# Nanobody mutations against a TerB family protein

The target is a TerB family tellurite resistance protein from Bacteroidota.

Target sequence: MNIQIPENLKAHFLRLYQMAICDDNFSSLELKMLYRFAEERGITSKNLDEILMNPVDTKNSLPHTLEDKVDYLYDLVLMIWADHQVDDNERSALEKYIKLFGFVEENVPAIADYLLEAVKNGKTKSDILYELQN

Starting nanobody, numbered sequentially along the chain: EVQLVESGGGLVQPGGSLRLSCAASGFTFRLYPMSWVRQAPGKGLEWVATINYNSKDIDYVDSVKGRFTISRDNAKKSLYLQMNSLRAEDTAVYYCAKRNSLLEDDPGFYRGQGTLVTVSS

All structures and binding outcomes here are computational predictions, and none has been measured.

## CDR3 and the neighbouring loops

The binder mutation Leu103Ile, in CDR3, is predicted to be harmful. Leu103 rests against target Phe103, whereas the isoleucine variant cannot be placed reliably on the target. Both side chains are hydrophobic and equal in size, so shape probably matters here. The starting design remains the parent sequence.

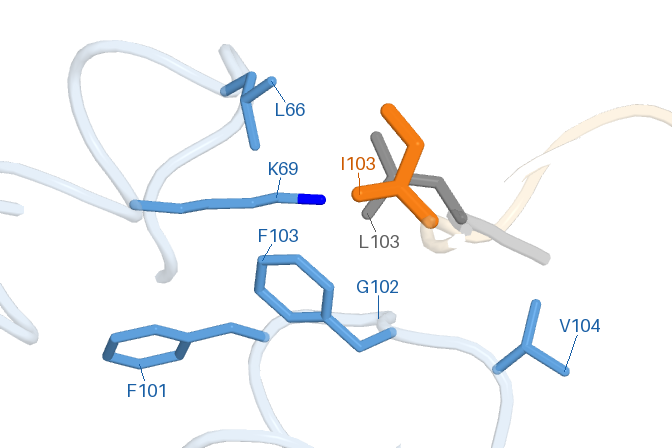
Leu103Ile near target Leu66 and Phe103, with the old side chain gray, the new one orange and target residues blue. Dashes in these pictures mark polar contacts in a single prediction; the text counts only contacts that most of the models share.

Gly26Ala, in CDR1, is predicted to be harmless, ranking about level with the parent sequence. Glycine only grazes target Asn134 and alanine makes no lasting contact, so the added methyl group seems to have little to do. Gly26 stays.

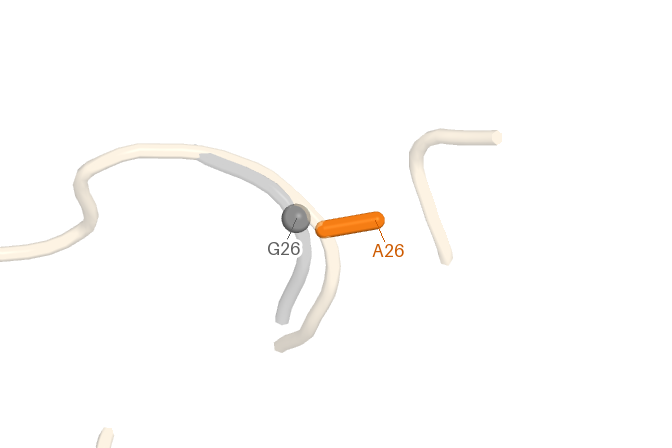
Gly26Ala, with no target residue near enough to be drawn.

A variant combining Arg30Tyr and Leu31Phe in CDR1 with Tyr53Met in CDR2 ranks lower and is dropped. In the parent sequence, Arg30 forms a salt bridge with target Glu131, although it lies near the like charge of target Lys123. Leu31 contacts target Ala110 and Tyr114, and Tyr53 covers target Pro109 and Ala110. The variant has no dependable bound structure, and no single mutation can be blamed.

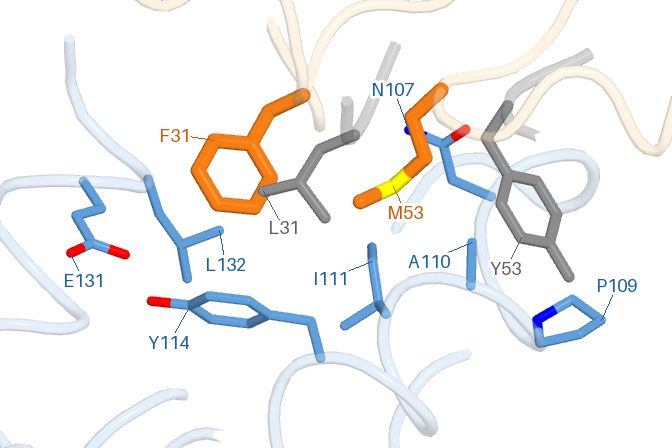
Leu31Phe and Tyr53Met beside target Pro109, Ala110 and Tyr114.

## The target loop around Gly102

Glu104Arg, in CDR3, is predicted to boost binding. Glutamate already makes a backbone-to-backbone hydrogen bond with target Gly102 and lies against target Gly102 and Val104. Arginine keeps all of this and adds hydrogen bonds to the backbone of target Lys99 and Phe103. The likely reason is that its guanidinium group can donate to carbonyl oxygens, which a carboxylate cannot. This variant becomes the parent sequence.

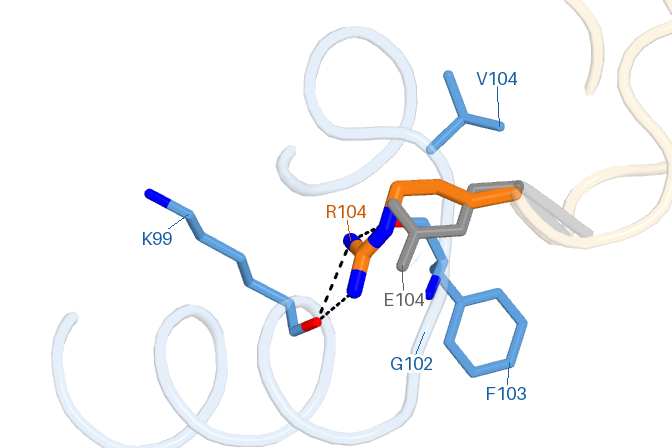
Glu104Arg with target Lys99, Gly102, Phe103 and Val104.

With Thr28Val in CDR1, Lys56Arg in CDR2 and Arg104Val in CDR3, the binder ranks far lower. Thr28 hydrogen-bonds to the backbone of target Glu131 and Asn134, while valine, similar in shape but lacking the hydroxyl, merely leans on that glutamate. Valine at binder position 104 keeps the backbone bond to target Gly102 but loses those to target Lys99 and Phe103. Neither residue at position 56 touches the target steadily. The lost hydrogen bonds plausibly explain the drop, and the parent sequence stands.

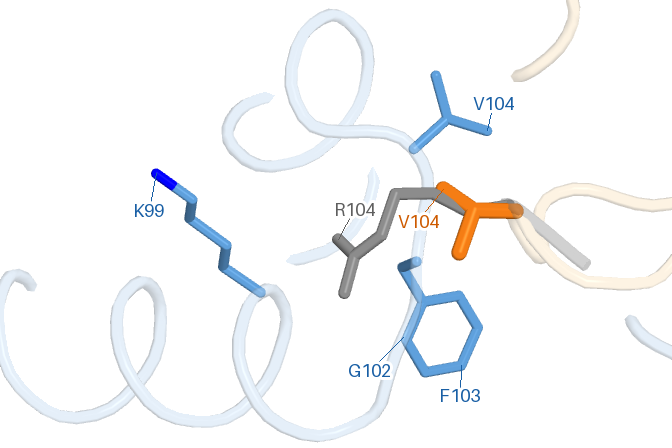
Arg104Val beside target Lys99 and Gly102 to Val104.

Leu31Val, together with Arg99Tyr and Arg104Pro in CDR3, is predicted to diminish binding sharply and is set aside. Beforehand, Leu31 touches target Tyr114, Arg99 touches target Val104, and Arg104 holds the target loop. Afterwards, no convincing complex emerges. Proline is a reasonable suspect because it has neither a guanidinium group nor a backbone NH to donate, but its effect is not isolated.

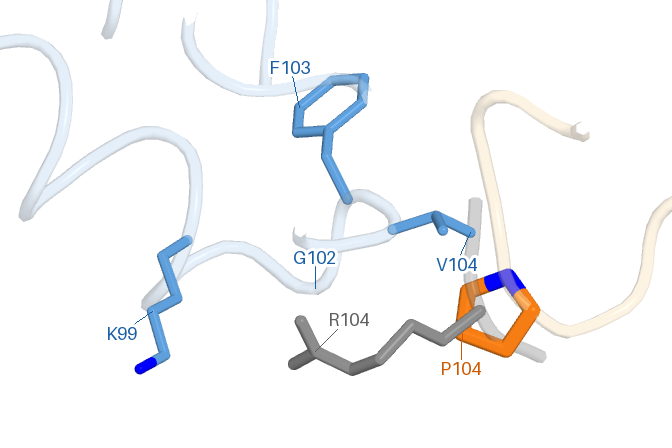
Arg104Pro with target Lys99, Gly102, Phe103 and Val104.

## The helical face from Glu106 to Glu117

The combination of Leu31Val and Pro33Thr in CDR1 with Ile58Lys in CDR2 ranks higher. Val31 contacts target Ala110 as well as Tyr114. Where Pro33 simply sat against target Asn107, Thr33 hydrogen-bonds to it through its backbone, perhaps using the NH that proline lacks, and also touches target Glu106. Binder Arg99 gains contact with target Glu106, and binder Leu102 with target Asn107. Position 58 makes no stable contact either way. The credit cannot be divided, and all three mutations enter the parent sequence.

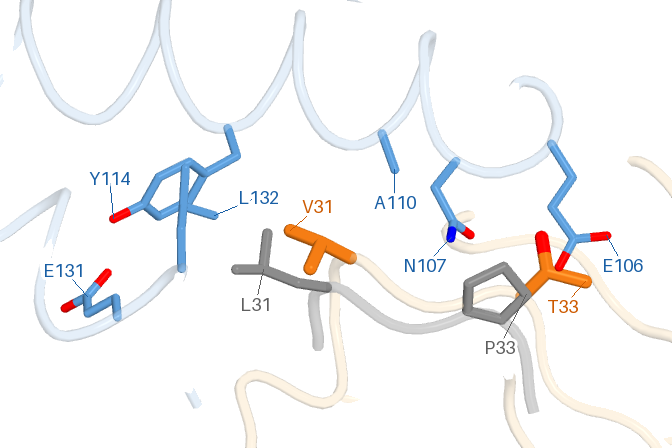
Leu31Val and Pro33Thr facing target Glu106, Asn107, Ala110 and Tyr114.

Phe27Tyr, in CDR1, leaves the ranking essentially unchanged. Tyrosine settles against target Asn134, which phenylalanine only brushes, but the closer contact brings no evident benefit. The mutation is not kept.

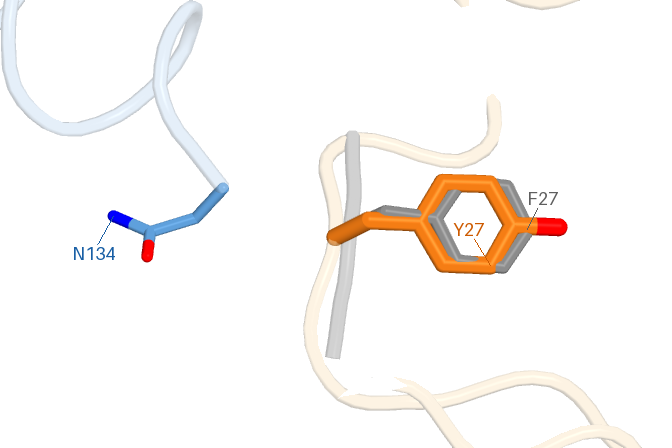
Phe27Tyr next to target Asn134.

Together, Thr28Leu, Tyr53Met and Leu103Phe are predicted to be harmful. Leu28 lies against target Tyr114 but gives up threonine's hydrogen bonds to target Glu131 and Asn134. Tyr53 in the parent sequence spans target Pro109, Ala110 and Asp113 and hydrogen-bonds to the aspartate, while methionine keeps only the alanine contact. The binder's new Phe103 reaches target Leu66 as well as target Phe103.

Elsewhere, binder Arg30 pairs with target Glu117 and escapes target Lys123, but Val31 loses target Tyr114 and Thr33 loses its backbone bond to target Asn107. The gains apparently fail to offset the losses, and the variant is discarded.

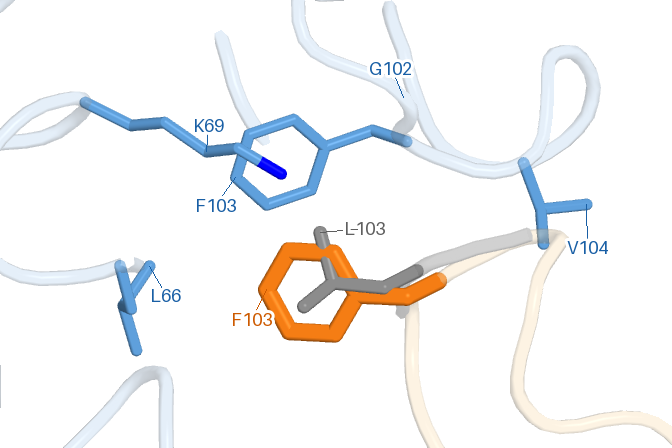
Leu103Phe near target Leu66, Lys69 and Phe103.

A variant carrying Val31Phe, Tyr53Met and Arg104Tyr ranks lower than the parent sequence. Phe31 keeps target Tyr114 but trades target Ala110 for Glu131 and Leu132. Met53 loses the bond to target Asp113 and instead meets target Asn107, Ala110 and Ile111, bonding to the asparagine through its backbone. Tyr104 retains only the contacts with target Gly102. Binder Thr33 and Asn52 gain hydrogen bonds to target Glu106, but Arg99 loses its salt bridge there and Thr33 its backbone bond to target Asn107. So broad a rearrangement points to no single cause, and none of these mutations is retained.

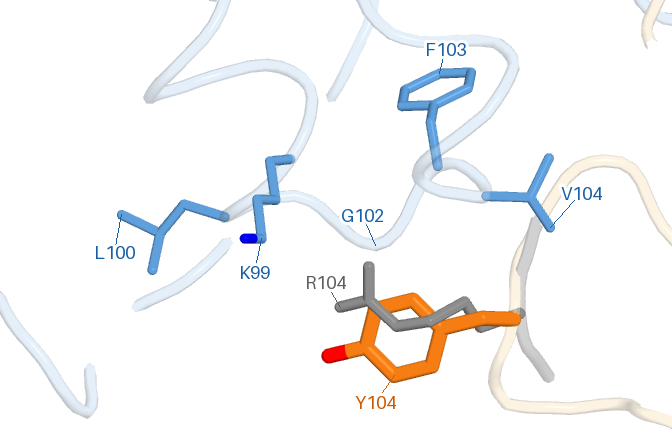
Arg104Tyr alongside target Lys99, Gly102 and Val104.

## CDR1 and the target's C-terminal region

Phe27Ile is predicted to be helpful and joins the parent sequence. Isoleucine sits against target Asn134, where phenylalanine makes only glancing contact. Binder Arg30 also gains a salt bridge with target Glu117, while Arg99 loses its packing against target Glu106. Tyrosine reached Asn134 without benefit, so that contact alone does not explain the gain. A smaller aliphatic side chain may let CDR1 settle more favorably.

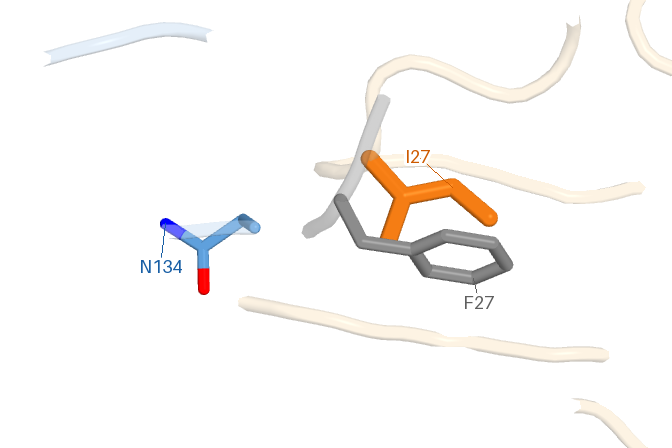
Phe27Ile beside target Asn134.

Introducing Thr28Arg and Thr33Tyr, along with Ser101Asp in CDR3, is predicted to diminish binding greatly. In the parent sequence, Thr28 touches target Tyr114 and bonds to the backbone of target Glu131 and Asn134. Thr33 hydrogen-bonds to target Glu106 and Asn107, and Ser101 just skims target Val104. The variant finds no reliable placement and is dropped. Bulky replacements may not fit where the threonines sit, though the aspartate could contribute too.

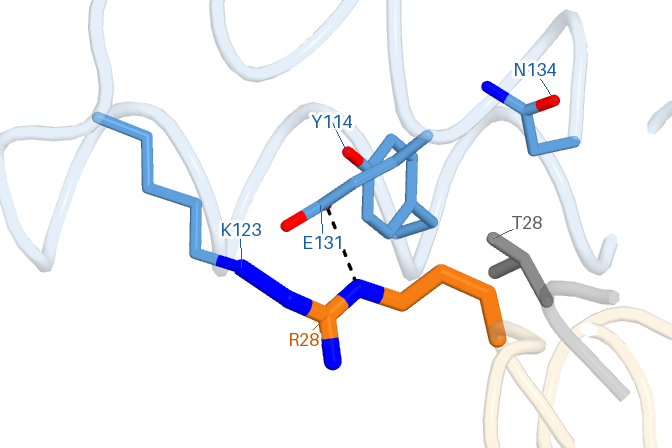
Thr28Arg among target Tyr114, Lys123, Glu131 and Asn134.

On its own, Tyr32Ile in CDR1 ranks far lower. Tyrosine lies against target Asn134, whereas isoleucine makes only faint contact with target Asn107. The losses spread: binder Thr33 no longer bonds to the backbone of target Glu106, and binder Leu102 leaves target Asn107 and Ile111. This suggests that the aromatic ring helps position both CDR1 and CDR3. Tyr32 stays.

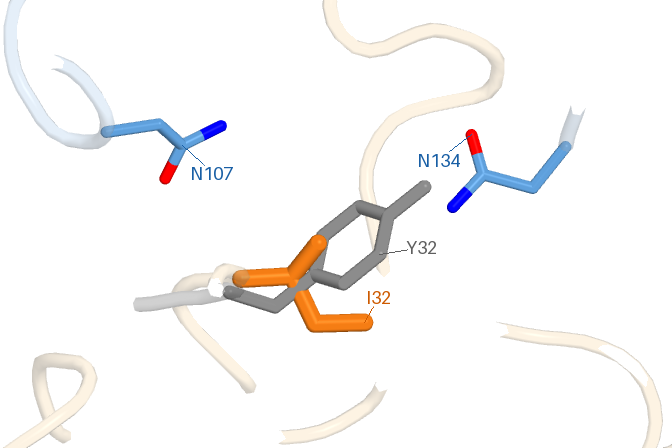
Tyr32Ile with target Asn107 and Asn134.

Ile27Leu is predicted to be harmless, with no clear gain. Both isomers contact target Asn134, so branching appears to matter little here. The parent sequence keeps isoleucine.

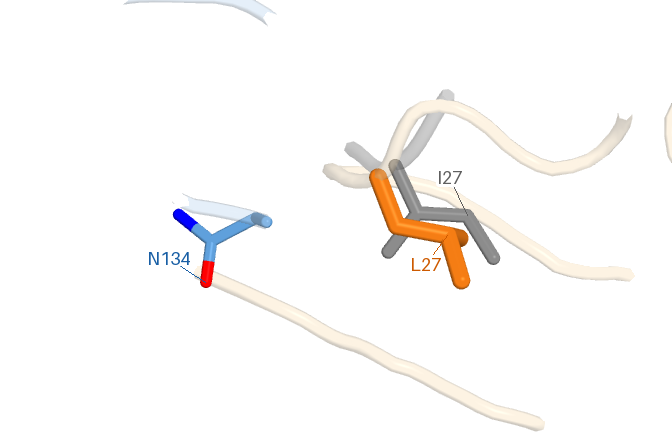
Ile27Leu next to target Asn134.

Val31Arg is predicted to be very harmful and is not carried forward. Valine nestles among target Ala110, Ile111 and Tyr114, and with arginine the binding arrangement becomes uncertain. A long, charged side chain is probably a poor match for this hydrophobic patch.

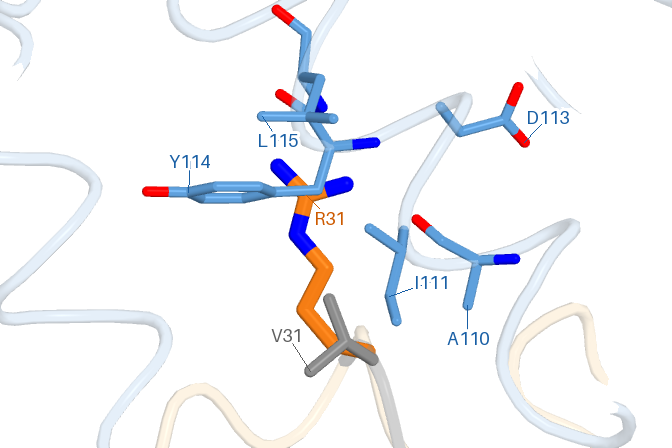
Val31Arg, laid onto the parent sequence's pose, near target Ala110, Ile111 and Tyr114.

## The interface as a whole

The best design carries Phe27Ile, Leu31Val, Pro33Thr, Ile58Lys and Glu104Arg. It ranks far higher than the starting nanobody, and its interface is predicted with confidence.

Final sequence: EVQLVESGGGLVQPGGSLRLSCAASGITFRVYTMSWVRQAPGKGLEWVATINYNSKDKDYVDSVKGRFTISRDNAKKSLYLQMNSLRAEDTAVYYCAKRNSLLRDDPGFYRGQGTLVTVSS

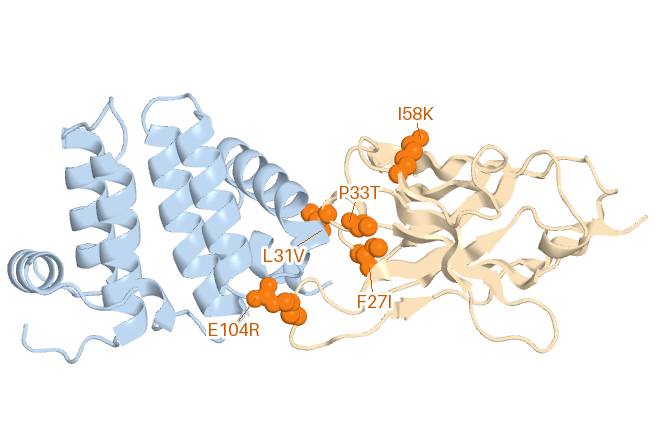
The final complex, with the target pale blue, the binder pale orange and side chains that differ from the start as orange spheres.

The predictions favor a binder that hydrogen-bonds to the target's backbone on either side of a hydrophobic patch. In CDR3, that means arginine at 104, donating to the target around Lys99 and Phe103, and leucine rather than isoleucine at 103. Binder Leu102, never varied, pairs backbones with target Val104 and contacts target Phe103, Ile111 and Leu132, while binder Arg99 forms a salt bridge with target Glu106.

In CDR1, single mutations support isoleucine or leucine at 27, tyrosine at 32 and a compact hydrophobic residue rather than arginine at 31. Evidence from combined mutations, which is less direct, favors small hydrogen-bonding threonines at 28 and 33, arginine at 30 near target Glu117, and tyrosine at CDR2 position 53 for target Asp113. The changes to avoid are putting positive charge at 31, removing the ring at 32, and trading the hydrogen bonds at 28, 33, 53 or 104 for bulk or hydrophobic contact.